# Designing a nanobody against a Halococcus cupin

A histidine on a loop of this Halococcus cupin marks the site, beside a pocket lined with aromatic side chains and flanked by acidic loops. The binder is a nanobody.

Target sequence: MSQRTEALLRRADGIEYEPVDAADGLEKGVLVDEARGAPNFAIRRFTLAAGGDVPKHTNEVEHEQYVLSGEYTVGIGDEEHTVSAGDSLLIPAGVVHWYRNEGEQEGAFICAVPNGDDAIELEE

Starting nanobody: QVQLQESGGGLVQAGGSLRLSCAASGSFSSLAVMGWYRQAPGKEREFVATIASDGTANYADSVKGRFTISRDNAKNTVYLQMNSLKPEDTAVYYCAVIRDIFADSSDGFGYWGQGTQVTVSS

Predicted complex (target, then binder):
Amino acid sequence: MSQRTEALLRRADGIEYEPVDAADGLEKGVLVDEARGAPNFAIRRFTLAAGGDVPKHTNEVEHEQYVLSGEYTVGIGDEEHTVSAGDSLLIPAGVVHWYRNEGEQEGAFICAVPNGDDAIELEE
Amino acid sequence: QVQLQESGGGLVQAGGSLRLSCAASGSFSSLAVMGWYRQAPGKEREFVATIASDGTANYADSVKGRFTISRDNAKNTVYLQMNSLKPEDTAVYYCAVIRDIFADSSDGFGYWGQGTQVTVSS
């Protein structure tokens, strides 16, 4: 039986951003996640610098994204899309995708993701 | 589920070269990004290089121009050619098959090998 989860507010200026190793110009800020008491999924904010590049890859869990700013290209499966503020994306598990910011403005998006550790134990 | 076996480490003098190999087997996407990380005593594990299935590579600044990552998709094997080695390259080198480049934890990020020791003497 789990204990109650306490409510949490994190101020924007308290979020620490770190580079994503497999990408060029992508930084990740974890907003709320399992370590902070969220039981089912995490919300992260990413920034993609002008000229930034995230190479083709797949992830074992789905990612839901909402674009906050900028205009950049996202490859999803066999299609390419230019995205901008207000657009929403679903990147299904196992689907190849990539990002490229050929513009002059930094891109930013919110990403929601299921808690990762449970995915390994639930494949049956 | 996924098994990774590094090889090719050892003791080498500064200025020398080594080639690391990592054979991957098990259930993972052929489109997965593969990579190398390293950990020196008393330091955090640090990024060295990654390579996407299409051959796109990314390198840490400290190794650019000296290290080359490559992969053989038919053998599910990733390689790291390390030239012009320096004492500060001394570390355990870990192979990774990346699960989620956005992950917040080591296990969520990737499957990891056991590591191979590289020691560079002056």

Every structure and binding effect here is a computed prediction, and none comes from the laboratory. Numbering runs sequentially along each chain, without an antibody scheme.

The histidine is the target's His57. Initially, the binder's CDR3 reaches into the neighboring pocket, while CDR2 and the framework meet the target's Asp21, Ala22 and Pro55. Each design is made from, and compared with, the best so far, called the template. Mutated residues belong to the binder, and their contact partners to the target.

## Design 1: V33F

Val33, in CDR1, only grazes His57. Does V33F sacrifice predicted binding strength?

No, predicted strength improves, and this becomes the template. Phe33 rests against Ala22, Pro55 and His57, and the binder's Asp100 gains a hydrogen bond to Asn59. The ring probably fills space between two target loops that valine is too short to bridge.

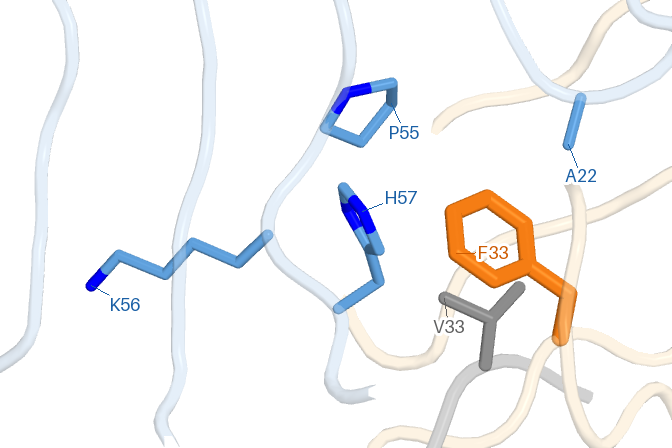
V33F near Ala22, Pro55 and His57, with the old side chain gray, the new one orange and target residues blue. Dashes in these pictures mark polar contacts in a single prediction; some don't hold up in repeat predictions, and the text doesn't count them.

## Design 2: F33Y

Phe33 lies against Ala22, Pro55 and His57. For the F33Y variant, which way does predicted binding move?

Sharply downward, with no reliable placement of the binder. Tyrosine adds only a hydroxyl, which may lack room or a polar partner here.

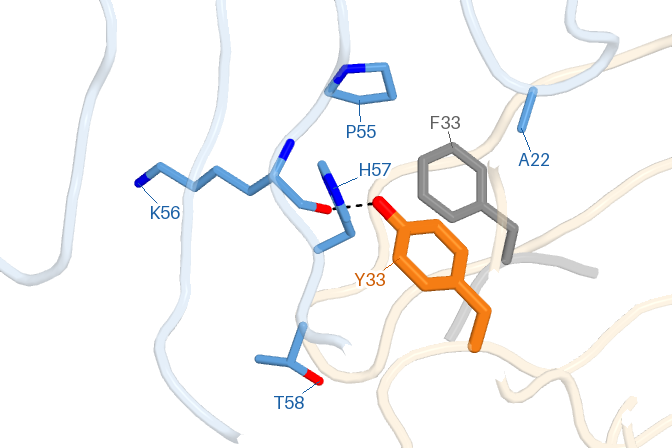
F33Y near Ala22, Pro55 and His57.

## Design 3: F33M/T50L/N58S/D100S

Phe33 bridges the two loops. In CDR2, Thr50 and Asn58 hydrogen-bond to the backbones of Asp21 and Ala22, respectively, while CDR3's Asp100 bonds to Asn59. If the binder carried F33M/T50L/N58S/D100S, would its predicted binding get stronger?

No, it would weaken, and the pose becomes uncertain. Losing the ring and altering hydrogen-bonding side chains could both contribute.

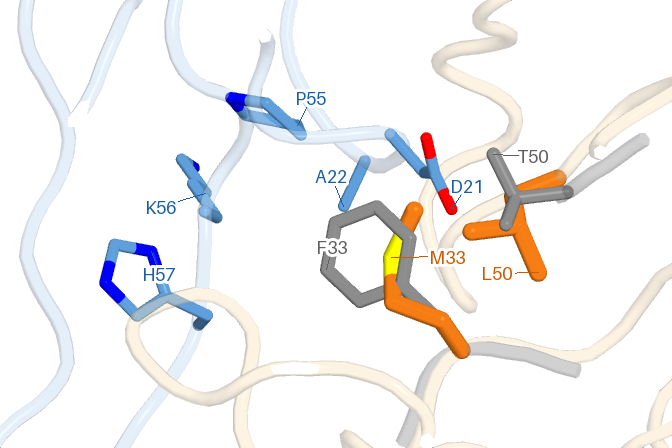
F33M/T50L near Asp21, Ala22, Pro55 and His57.

## Design 4: N58L

Asn58 hydrogen-bonds to the backbone of Ala22. Does N58L cost predicted binding strength?

Yes, predicted strength falls, and no dependable pose emerges. Leucine is similar in size but cannot make that bond, and probably suits this acidic loop poorly.

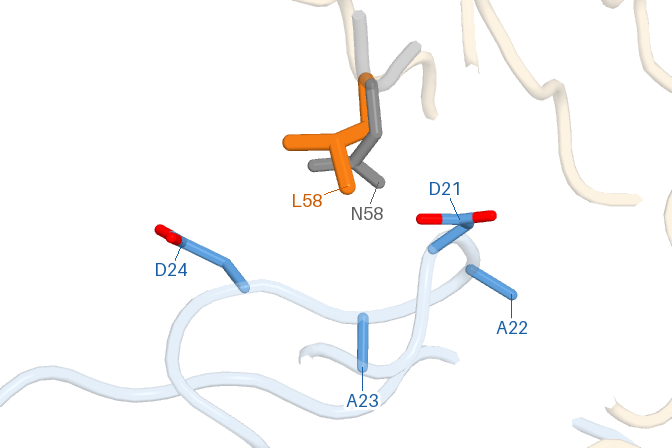
N58L beside the target loop from Asp21 to Asp24.

## Design 5: L31V/A52Q/F102S/D104Y

Leu31 touches Val96, and Ala52 brushes Pro55. In CDR3, Phe102 sits among Val20, Leu26, Phe46, His57 and His63, while Asp104 forms salt bridges with Lys28 and Arg44. In which direction does L31V/A52Q/F102S/D104Y shift predicted binding?

Steeply downward, leaving the pose unresolved. Emptying the pocket and removing the salt bridges are plausible causes, though neither is tested alone.

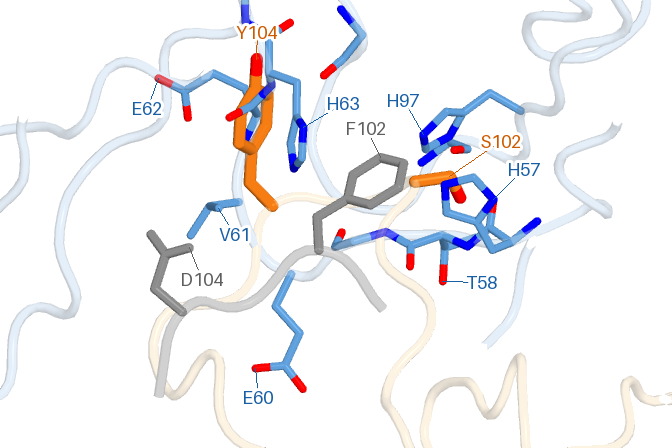
F102S/D104Y overlaid on the template's pose, near the target's His57 to Glu64.

## Design 6: S29K

Ser29, in CDR1, makes glancing contact with Thr58. With S29K, would the binder be expected to hold more tightly?

No, predicted binding would be much weaker, with no trustworthy pose. So light a contact does not explain the loss; lysine may disturb the shape of CDR1.

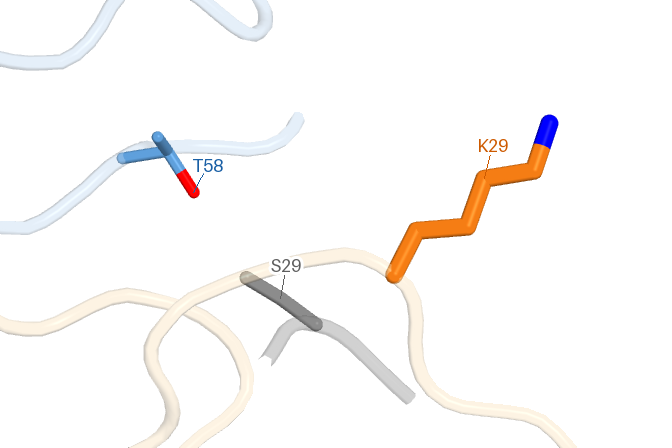
S29K overlaid on the template's pose, near Thr58.

## Design 7: F102Y

Phe102 occupies the pocket, with its backbone hydrogen-bonded to Lys28 and Arg44. Does F102Y give up predicted binding strength?

No, predicted strength improves greatly, and this becomes the template. Tyr102 keeps Val20, Phe46, His57, His63 and the Lys28 bond, and adds a hydrogen bond to His57. Nearby, the binder's Ile101 gains Val20 and its Ala52 settles against Pro55.

Several contacts disappear, including those with Leu26 and Arg44 and the bond from the binder's Asp100 to Asn59. A hydroxyl with a partner inside the pocket apparently outweighs them.

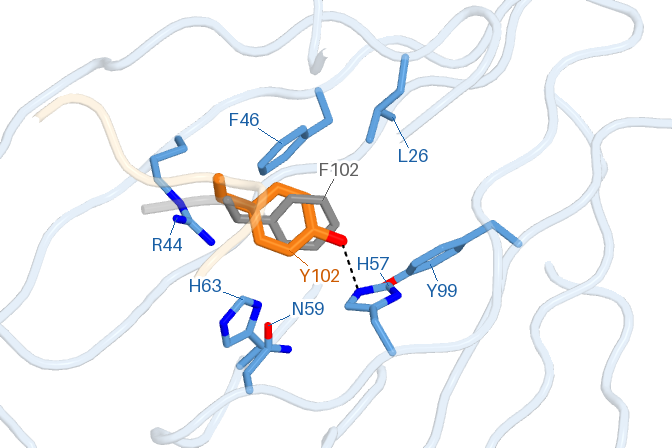
F102Y among Phe46, His57, His63 and Tyr99.

## Design 8: G110A

Gly110, in CDR3, has no lasting contact with the target. For the G110A variant, where does predicted binding go?

Far downward. Ala110 makes no lasting contact either, so contacts offer no explanation. Glycine allows backbone angles that alanine resists, which may matter in this particular CDR3 sequence.

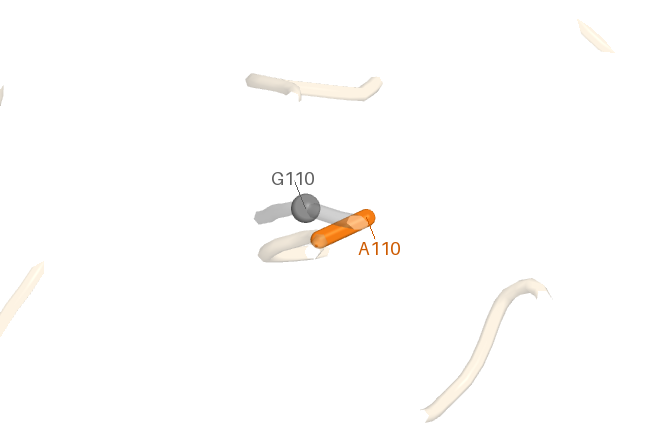
G110A, with no target residue close enough to draw.

## Design 9: L31A/I101P/Y102N/D104E

Leu31 meets Val96, and Ile101 lies against Val20, Ala22 and His57. Tyr102 fills the pocket, and Asp104 pairs with Lys28. If the binder carried L31A/I101P/Y102N/D104E, would predicted binding strengthen?

No, it would weaken greatly, and the binder finds no convincing position. Asparagine cannot match the ring's bulk and proline constrains the backbone, but their effects cannot be separated from the rest.

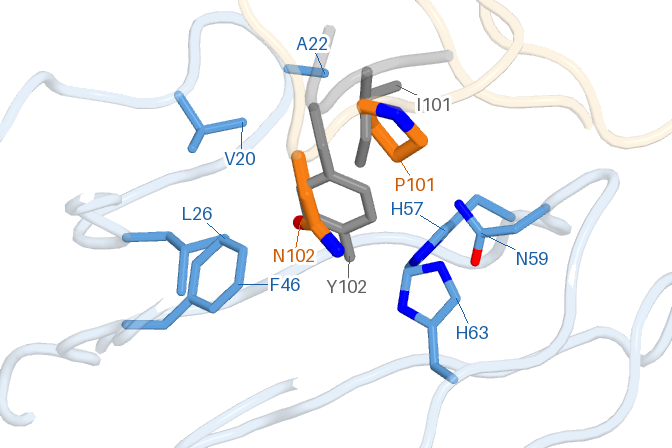
Y102N/I101P near Val20, Phe46, His57 and His63.

## Design 10: F33Y/A52V/I101V/Y102R

Phe33, Ile101 and Tyr102 all touch His57, and Ala52 rests on Pro55. Does F33Y/A52V/I101V/Y102R sacrifice predicted binding strength?

Yes, a great deal, and the pose is unreliable. F33Y is already costly alone in an earlier template, and arginine may fit the aromatic pocket poorly.

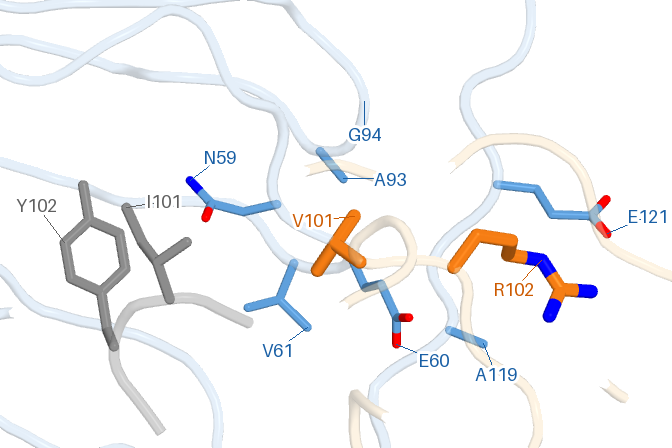
Y102R/I101V overlaid on the template's pose, near Asn59, Glu60 and Val61.

## Design 11: R99K/D100N/F109Y/G110A

In CDR3, Arg99 forms a salt bridge with Glu60, while Asp100, Phe109 and Gly110 have no persistent partners. Which way does R99K/D100N/F109Y/G110A move predicted binding?

Upward: it improves, and all four mutations enter the template. Asn100 hydrogen-bonds to the side chain and backbone of Asp117. Lys99 gives up Glu60 and skims Ala119 and Glu121, Tyr109 grazes Asp21, and Ala110 remains out of contact.

A neutral amide plausibly suits Asp117 better than another negative charge does, but no mutation can take sole credit. G110A, costly alone, is accommodated in this company.

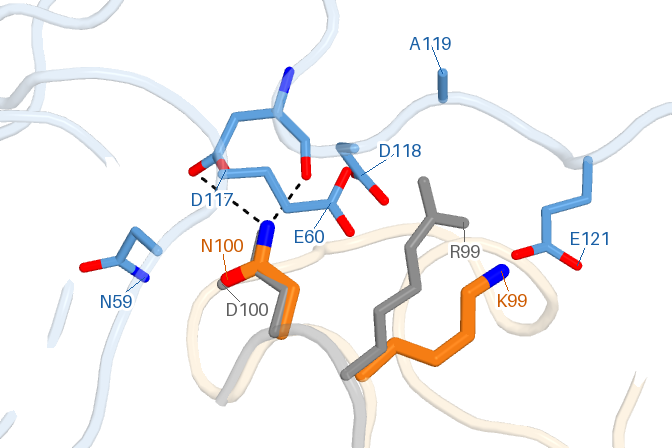
R99K/D100N near Glu60, Asp117, Ala119 and Glu121.

## Design 12: F33S/T56V/Y102R/Y109K

Phe33 and CDR2's Thr56 both touch Pro55, Tyr102 occupies the pocket, and Tyr109 brushes Asp21. Would F33S/T56V/Y102R/Y109K make predicted binding stronger?

No, it would be far weaker, without a credible pose. Removing both rings around His57 is a likely contributor.

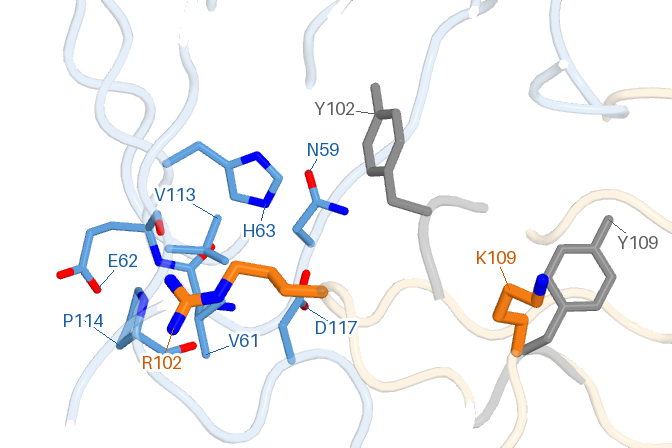
Y102R/Y109K overlaid on the template's pose, near Asn59, His63 and Asp117.

## Design 13: N58K

In this template, Asn58 only skims the loop from Asp21 to Asp24. Does N58K cost predicted binding strength?

Yes, heavily. Lys58 hydrogen-bonds to the backbones of Val20 and Ala23 and lies against Asp21 and Ala23. The binder's Tyr102 gains Asn59, but its Thr56 loses Pro55. These contacts do not readily explain so large a drop; the longer side chain may unsettle CDR2.

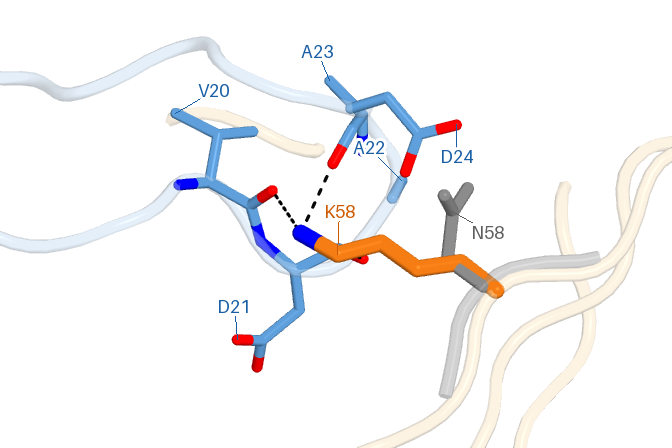
N58K beside the target loop from Val20 to Asp24.

## Design 14: A103G

Ala103, in CDR3, lightly touches Lys28. For the A103G variant, what is the direction of predicted binding?

Strongly downward. Gly103 still brushes Lys28, but the binder's Ile101 and Tyr102 both lose Val20, and Tyr102 picks up Asn59. Glycine probably loosens the turn that positions them.

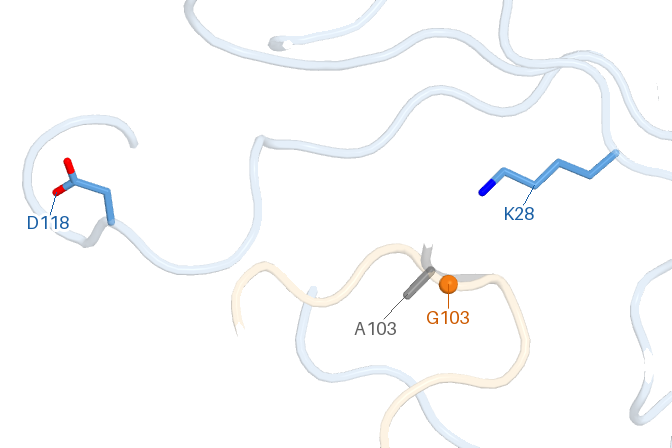
A103G near Lys28 and Asp118.

## Design 15: F33I/K99R/N100D/Y102F

Phe33 spans Ala22, Pro55 and His57, and Lys99 skims Ala119 and Glu121. Asn100 bonds to Asp117, and Tyr102 to His57. If the binder carried F33I/K99R/N100D/Y102F, would predicted binding tighten?

No, it would weaken. Arg99 restores the Glu60 salt bridge, Asp100 bonds to His63, and the backbone of Phe102 regains Arg44. However, Ile33 misses Pro55, and the hydrogen bonds to Asp117, His57 and the Asp21 backbone vanish. The gains apparently fail to cover these losses.

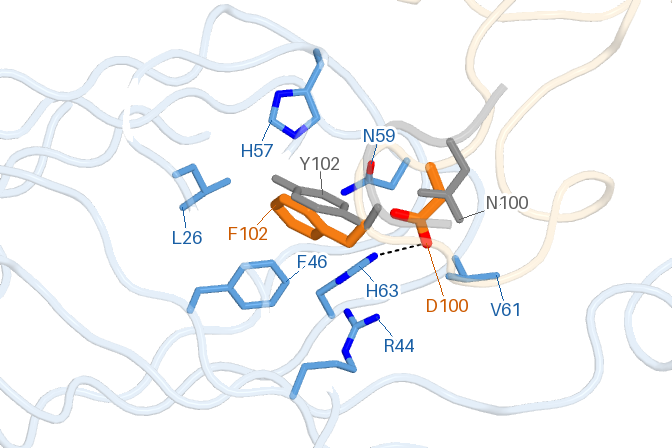
Y102F/N100D near Phe46, His57, Asn59 and His63.

## Design 16: F33L/N58G/N100S/D107G

Phe33 bridges the loops, Asn58 skims the Asp21 loop and Asn100 holds Asp117, while CDR3's Asp107 has no stable partner. Does F33L/N58G/N100S/D107G sacrifice predicted binding strength?

Yes, severely, and the binder shifts. Leu33 only grazes its neighbors, Ser100 brushes Asn59, and neither glycine makes lasting contact. Although Glu60 is engaged again, the binder's Tyr37 and Thr50 lose their hydrogen bonds to Asp21. The smaller side chains together probably fail to hold the pose.

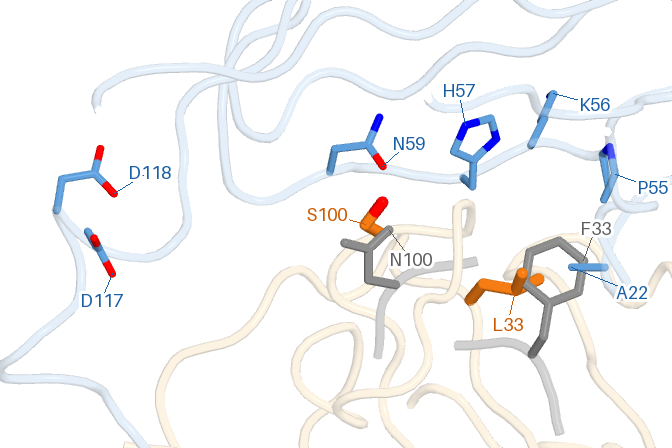
F33L/N100S near Ala22, Pro55, His57 and Asp117.

## Design 17: F33P/T56S/N100D/Y102F

Phe33 and Thr56 share Pro55, while Asn100 and Tyr102 hydrogen-bond to Asp117 and His57, respectively. Where does F33P/T56S/N100D/Y102F take predicted binding?

Far downward, with a displaced pose. Pro33 retains only His57, and Ser56 loses touch with the target. Asp100 turns to Asn59 and His63, while Phe102 stays in the pocket without the His57 bond. The mutations seem to erode several supports at once.

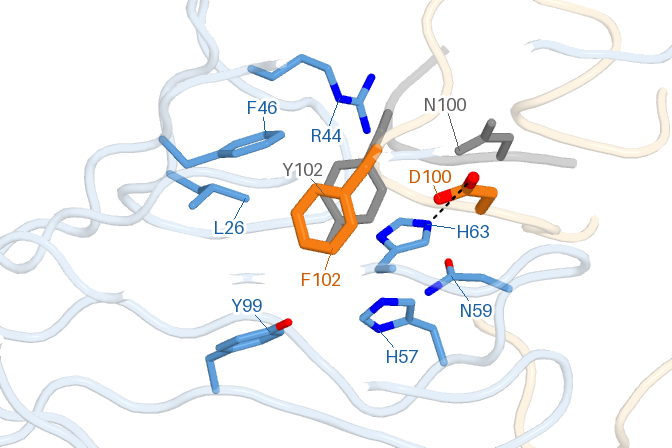
Y102F/N100D near Phe46, His57, His63 and Tyr99.

## Design 18: F33P/N58Y/N100D/Y109R

Phe33 meets Ala22, Pro55 and His57, Asn100 bonds to Asp117, and Asn58 and Tyr109 both brush Asp21. With F33P/N58Y/N100D/Y109R, would predicted binding get stronger?

No, it would weaken markedly. Tyr58 reaches Ala23 and Pro55 and hydrogen-bonds to the target's Asp53, but the other replacements make only faint contact. The Asp117 bonds disappear, and the binder's Thr56 and Tyr102 lose Pro55 and Val20, respectively. A new foothold at the edge apparently cannot offset these losses.

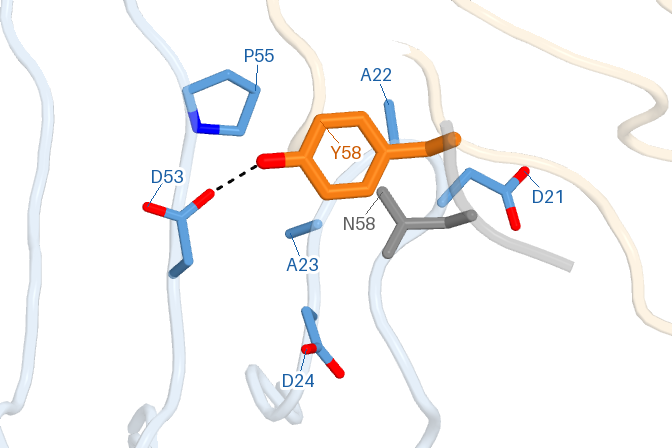
N58Y near Ala23, Asp53 and Pro55.

## What this target wants from a binder

Design 11 is the best overall, carrying V33F/R99K/D100N/F102Y/F109Y/G110A. Its interface is modelled with confidence, and its predicted binding is far stronger than the starting nanobody's.

Final nanobody: QVQLQESGGGLVQAGGSLRLSCAASGSFSSLAFMGWYRQAPGKEREFVATIASDGTANYADSVKGRFTISRDNAKNTVYLQMNSLKPEDTAVYYCAVIKNIYADSSDGYAYWGQGTQVTVSS

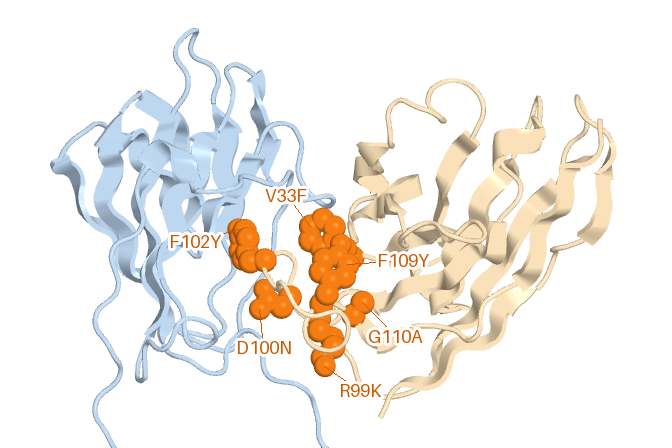
The final complex, with the target pale blue, the binder pale orange and the mutated side chains as orange spheres.

The predictions favor two different rings around the target's His57. Binder position 33 prefers phenylalanine, bridging to Ala22 and Pro55, while position 102 prefers tyrosine, filling the pocket beside Phe46 and His63 and hydrogen-bonding to His57. The same hydroxyl that helps at 102 hurts at 33.

Less directly, they favor a neutral asparagine at 100 facing Asp117, which is supported only in combination. The best design also keeps the binder's Tyr37, Phe47 and Thr50 around Asp21, its Ala52 and Thr56 against Pro55, its hydrophobic Leu31 and Ile101 against Val96 and Val20, and its acidic Asp104 paired with Lys28.

The predictions argue against leucine or lysine at binder position 58, lysine at 29, glycine at 103 and alanine at 110 without its accompanying mutations. Every design that removes either ring also fares worse, though always alongside other changes, and new contacts elsewhere never make up the difference.